The surface this binder covers is a shallow spread of aromatic and aliphatic side chains, contributed by a helix and several strands and bordered by lysines and arginines. It belongs to our target, the ribonuclease P protein component from Planctomycetota.

The target sequence is: MDTIRYTFTKAERLLRKKEFDKVFDEGTVFKNKFLVLYVAPGAQKCSRMGLVVSKKIGNAVRRNRVKRLLREVFRLNKNRLTVPVDIVIIPRNTFTSSLKLFDISAGFQQAIHQINKNFANEIHHN

We start from a 68-residue minibinder: QKKSAAEIALEILEALFGLESENEEIPSYDDIEGPDGKPFDPKDPNAPTIFYRIATLLEYLARRKKKQ

Backbone model:
Amino acid sequence: MDTIRYTFTKAERLLRKKEFDKVFDEGTVFKNKFLVLYVAPGAQKCSRMGLVVSKKIGNAVRRNRVKRLLREVFRLNKNRLTVPVDIVIIPRNTFTSSLKLFDISAGFQQAIHQINKNFANEIHHN
Amino acid sequence: QKKSAAEIALEILEALFGLESENEEIPSYDDIEGPDGKPFDPKDPNAPTIFYRIATLLEYLARRKKKQ
């Protein structure tokens, strides 16, 4: 029980220019109704997350809630990733204020399934 | 298969703003927040390269719409 952690640390934040650019230059895109994800093989032992958010989704209070929600979704689901990845998450303009953690988690879990399938060959790479 | 930098920028712009309608206002680059929660500054040499690409595309779209 104590071996599984649902924390979100500073090391898991994808913030630097070079690392952000690499995800877009080398990454694979995964889309659903509310999110676009750019995903690249991780440069670190842990998966990392970055965000790009539009002011079109709402005011500052709403945008901060969306950022917090997306960080929580990553925090709770990152242990489902079979390999470390660097992910940039972009909430689409269809991302509404009525969305709850459960709704977004379901979409993120579907994306994780696709990510794991996509990067399965990375595990077997010599 | 790799996408060009322009294709990626357009894809991100569509995701953020949904530019499918001719009647929608063209957003400004300061309507985009990066990972630190601050508006993107296209004059900052340390900003991710993709954001310069997006800013250029937004300026082009804004100029084109004004000519109409």

Every structure and binding outcome here comes from computation, and none from experiment.

In the starting model, the binder's first helix lays Ile8, Ile12, Ala15 and Leu16 across a target patch that includes Phe24, Val36, Tyr38, Val52 and Ile90. A long loop then follows the target's backbone at Val53 and Lys55, and the second helix begins beside target Phe20, Asp21 and Phe24. Each trial edits the working design, meaning the best one so far.

## Trial 1: L16A + D31E

When introduced into this binder, L16A + D31E is predicted to impair binding. Binder Leu16 had nestled against target Val52, Val53, Ser54 and Ile90, while the loop's Asp31 made a backbone hydrogen bond with target Lys55. The variant cannot be placed reliably. Losing leucine's bulk is a plausible cause, but the edits are not separated, and we keep the starting design.

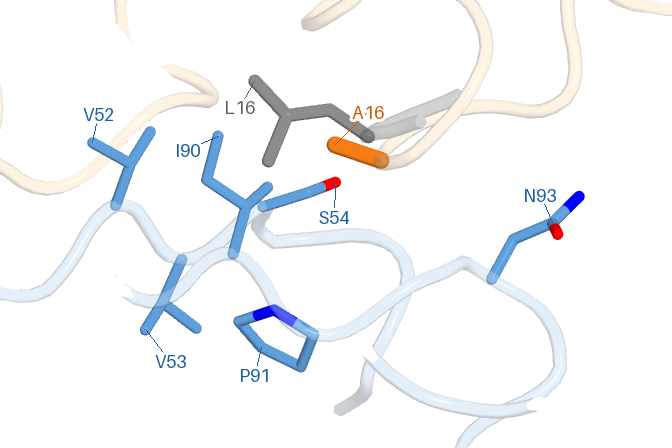
L16A is shown near target Val52, Val53, Ser54 and Ile90, with the old side chain gray, the new one orange and target residues blue. Each close-up shows one of several predicted models, with close polar atoms joined by dashes; a bond that most other predictions lack is treated as absent in the text.

## Trial 2: E20N + D30S

Here E20N + D30S raises predicted binding. Binder loop position 20 has no lasting contact before or after, and position 30 keeps its backbone hydrogen bond to target Lys55. Elsewhere, binder Thr49 replaces Pro45 as a partner for target Lys17, and binder Phe51 leaves target Phe20. These shifts offer no clear explanation, but both edits enter the working design.

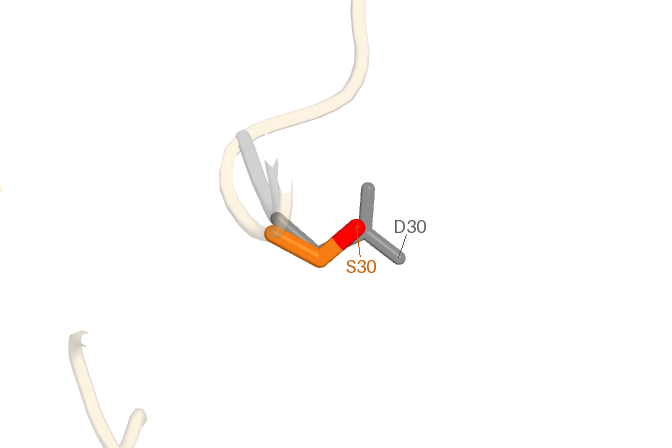
D30S is shown, with no target residue near enough to draw.

## Trial 3: D36V

The computed effect of D36V on binding is about neutral. In the binder's loop, Asp36 forms salt bridges with target Arg13 and Arg71 and touches Leu15. Valine gives up the bridges and rests against target Leu15 and Phe20, while binder Pro48 and Phe51 reach target Phe24. Nonpolar contact may repay the lost charge pairing. We keep Asp36.

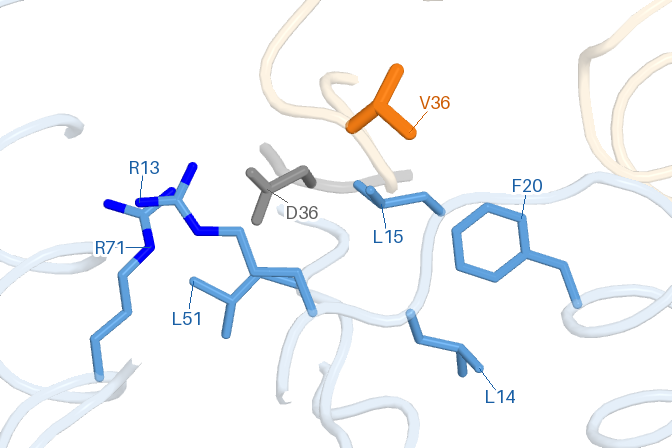
D36V is shown among target Arg13, Leu15, Phe20 and Arg71.

## Trial 4: E11V + D36I

Introducing E11V + D36I impairs modelled binding. Glu11, on the binder's first helix, makes a salt bridge with target Lys31 and a hydrogen bond to Tyr38, whereas valine only leans on that tyrosine. Binder Ile36 loses the aspartate's contacts and finds no stable replacements. Polar interactions thus vanish at two sites, either of which could matter, and neither edit is kept.

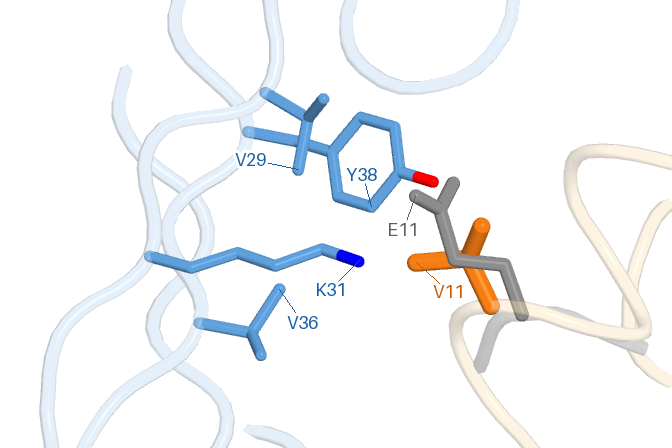
E11V is shown beside target Val29, Lys31, Val36 and Tyr38.

## Trial 5: K66R

Here K66R raises computed binding. The position lies near the end of the binder's second helix, where neither lysine nor arginine holds on to the target, so contacts do not explain the gain. Arg66 joins the working design.

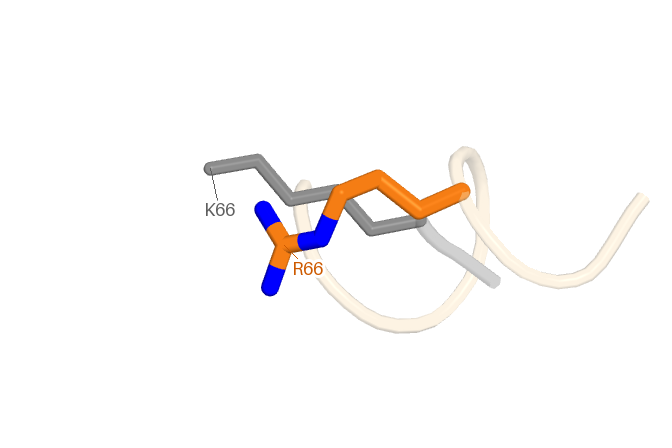
K66R is shown, with no target residue within drawing range.

## Trial 6: E24L + D31E

The predicted effect of E24L + D31E on binding is detrimental. Leucine at binder loop position 24 cannot replace glutamate's salt bridge with target Lys56. Binder Glu31 keeps the backbone hydrogen bond with target Lys55 but no longer rests against that residue. Either loss may contribute, and we drop both edits.

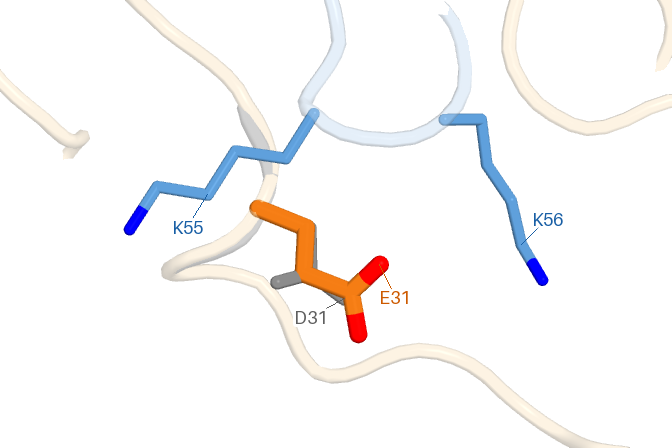
D31E is shown next to target Lys55 and Lys56.

## Trial 7: E11R + Y52D

Once in the binder, E11R + Y52D is predicted to impair binding severely, and no dependable bound arrangement emerges. Arginine puts a positive charge where binder Glu11 had paired with target Lys31, which suggests repulsion. Binder Tyr52 only grazed target Lys17, but aspartate there might unsettle the second helix. We cannot apportion the blame, and we keep neither.

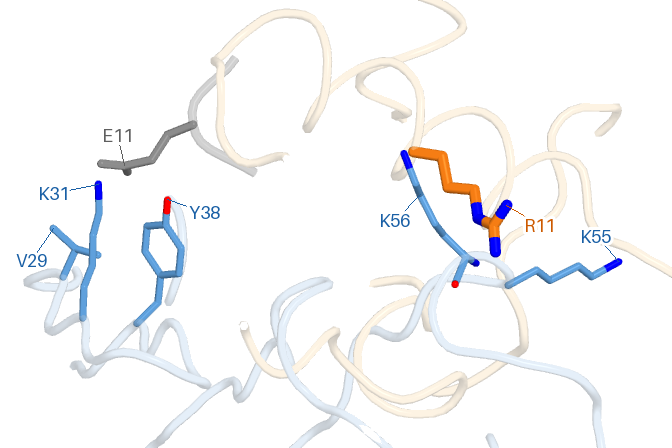
E11R is shown with the variant laid onto the earlier design's pose, near target Val29, Lys31 and Tyr38.

## Trial 8: A15E + L16A

Here A15E + L16A lowers expected binding. On the first helix, Glu15 retains alanine's contact with target Val36 and adds salt bridges to target Lys31 and Arg92. Ala16, however, merely brushes the surface that leucine filled, and binder Phe17 and Glu24 lose their polar bonds to target Lys56. The new charge pairs apparently cannot cover these losses, so the working design stands.

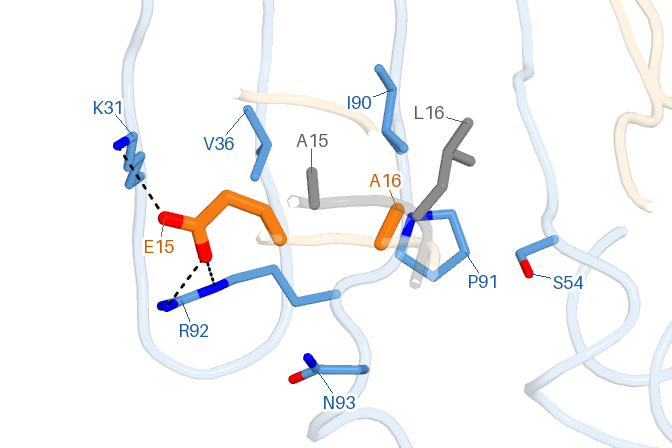
A15E and L16A are shown with target Lys31, Val36, Ser54, Ile90 and Arg92.

## Trial 9: T49S

The effect of T49S on modelled binding is unfavorable. At the start of the binder's second helix, serine preserves threonine's hydrogen bonds to target Lys17 and Asp21, and the loop both gains and loses contacts. Those changes leave the result unexplained, though threonine's methyl group may help hold the local shape. Thr49 stays.

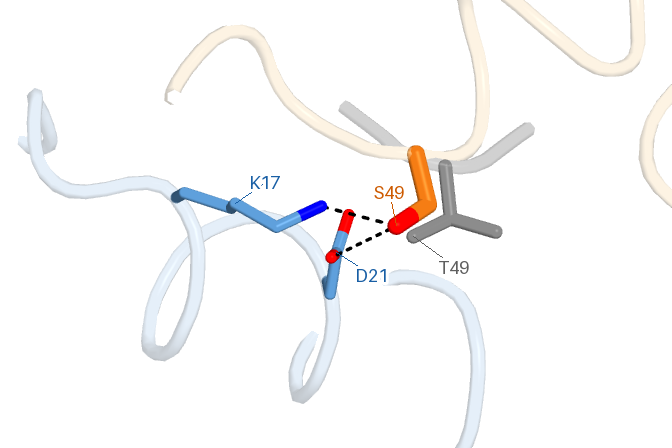
T49S is shown beside target Lys17 and Asp21.

## Trial 10: A15T + D31F

Placed in this binder, A15T + D31F weakens predicted binding. Binder Thr15 reaches beyond target Val36 to Ile90 and Arg92, and binder Phe31 adds contact with target Lys56 while holding Lys55. Meanwhile, binder Ala47 and Thr49 lose hydrogen bonds to target Lys17, and binder Glu11 fits less closely against target Lys31. Perhaps the added bulk shifts the binder's seating. Both edits are set aside.

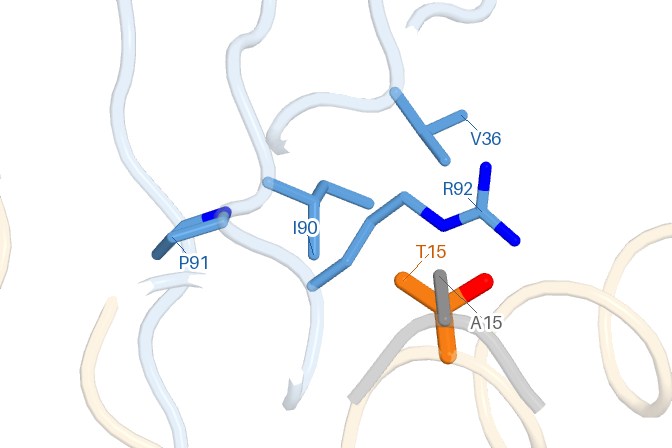
A15T is shown among target Val36, Ile90, Pro91 and Arg92.

## Trial 11: A6L

Here A6L lowers computed binding. Neither residue at this first-helix position makes a lasting contact with the target. The binder's loop even gains interactions, including a salt bridge from Asp36 to target Arg13, so the contacts do not account for the decline. We retain Ala6.

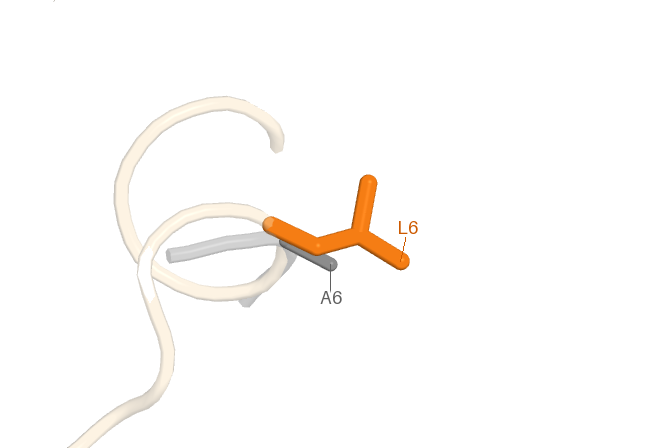
A6L is shown, with no target residue close enough to appear.

## Trial 12: F17Q

The predicted effect of F17Q on binding is strongly detrimental. Phe17, at the end of the binder's first helix, lies against target Ser54 and Lys56 and makes a backbone hydrogen bond to the latter. With glutamine, the binder's placement becomes uncertain. The broad aromatic ring probably helps seat this end of the helix, and we keep it.

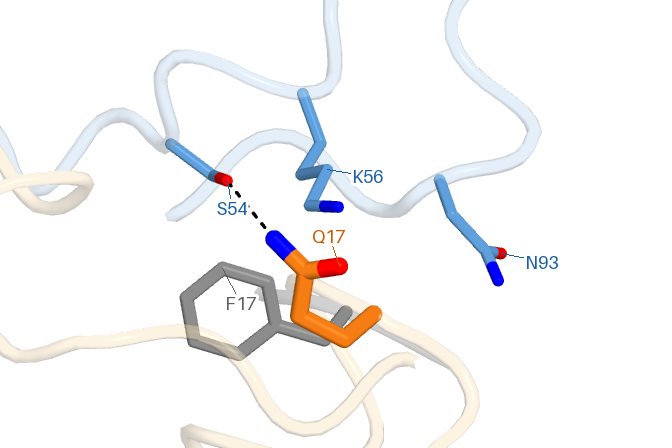
F17Q is shown near target Ser54, Lys56 and Asn93.

## Trial 13: E33Q

When introduced alone, E33Q greatly impairs modelled binding. Glu33 in the binder's loop forms salt bridges with target Arg63 and Lys67. Glutamine has nearly the same shape, keeps the backbone pairing with target Val53 and hydrogen-bonds to Lys67, but it is uncharged. This points to the negative charge as what matters, and Glu33 remains.

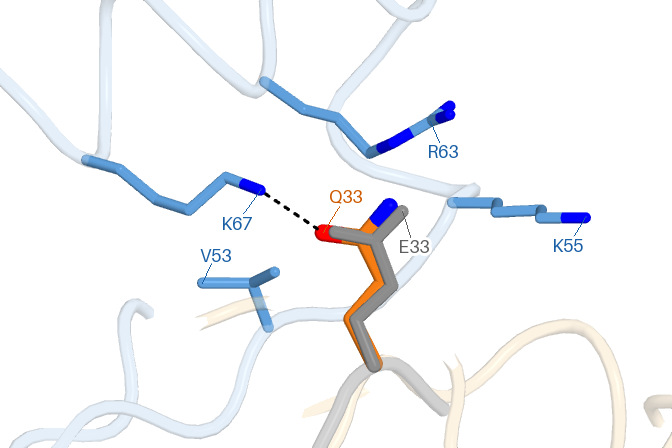
E33Q is shown with target Val53, Lys55, Arg63 and Lys67.

## Trial 14: E11Q + L16M

Here E11Q + L16M keeps predicted binding roughly steady. Binder Gln11 loses the salt bridge but still touches target Lys31 and hydrogen-bonds to Tyr38. Binder Met16 covers target Ser54 and Ile90, though no longer Val52 and Val53. Unless the edits offset each other, a long polar residue at 11 and a sizeable nonpolar one at 16 seem sufficient. The working design is unchanged.

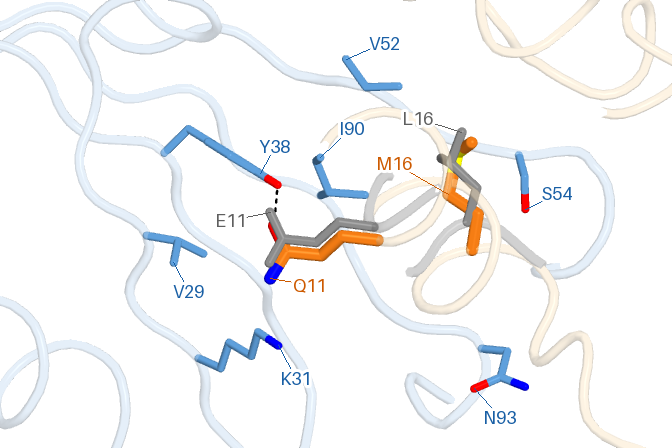
E11Q and L16M are shown with target Lys31, Tyr38, Val52, Ser54 and Ile90.

## Trial 15: I8W

The effect of I8W on computed binding is sharply negative. Binder Ile8 makes only light contact with target Phe24 and Tyr38 in the working design. Tryptophan presses on both and on target Gly27, but binder Glu11 loses its hydrogen bond to Tyr38 and its close fit against Lys31. The large ring may crowd out its helix neighbor, so we keep isoleucine.

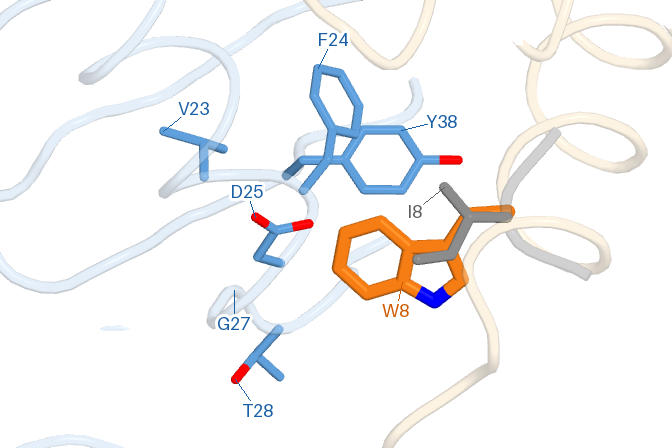
I8W is shown near target Phe24, Gly27 and Tyr38.

## Trial 16: G34M + K65R

Added to this binder, G34M + K65R is predicted to improve binding. The loop's Gly34 had skimmed target Leu51, while methionine has no persistent contact, and neither does lysine or arginine at second-helix position 65. Binder Glu33 shifts its packing from target Arg63 to Val53. The loop may settle differently, but the cause is unclear. Both edits are carried forward.

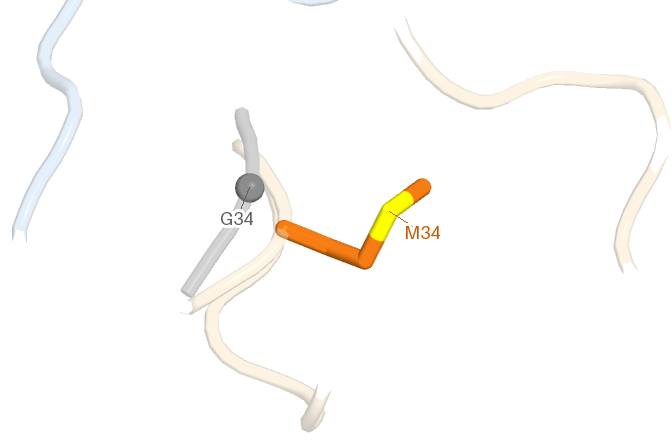
G34M is shown, with no target residue near enough to include.

## Trial 17: E14S

Here E14S leaves expected binding about where it was. Glutamate and serine at this first-helix position each just graze target Asn93, so there seems little to gain or lose. We keep Glu14.

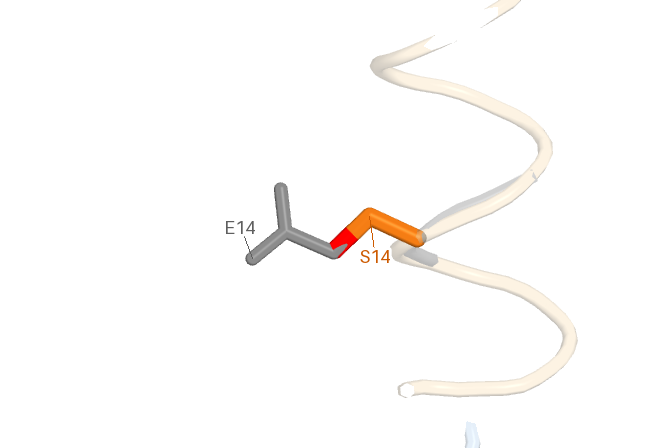
E14S is shown, with no target residue close enough to draw.

## The resulting design

The best design overall carries E20N + D30S + G34M + K65R + K66R. Its interface is modelled with confidence, and it is predicted to bind far better than the start.

Its sequence is: QKKSAAEIALEILEALFGLNSENEEIPSYSDIEMPDGKPFDPKDPNAPTIFYRIATLLEYLARRRRKQ

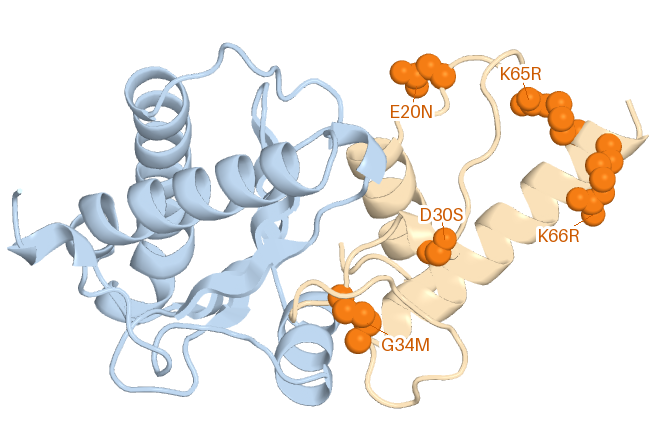
The whole final complex is shown with the target pale blue, the binder pale orange and the side chains that differ from the start as orange spheres.

So what does this target want? On the binder's first helix, the predictions favor nonpolar side chains of fitting size: isoleucine over tryptophan at 8, leucine or perhaps methionine at 16, and phenylalanine at 17. Binder Ile12 and Ala15 complete that face, although neither is tested alone. Position 11 appears to suit glutamate or glutamine, which can reach target Tyr38. In the loop, the predictions favor a negative charge at 33, facing target Arg63 and Lys67, alongside backbone pairing with target Val53 and Lys55. On the second helix they favor threonine at 49, bonded to target Lys17 and Asp21, with the untested Ile50 and Phe51 covering target Phe24 and Val52.

The predictions argue most clearly against neutralizing binder Glu33, trading Phe17 for a polar residue or overfilling position 8. Paired edits also cast doubt on shrinking Leu16, reversing the charge at 11, enlarging Ala15 and replacing Asp31. The predicted gains all come from positions whose side chains have little or no direct contact, which favors preserving the central interface and exploring around it.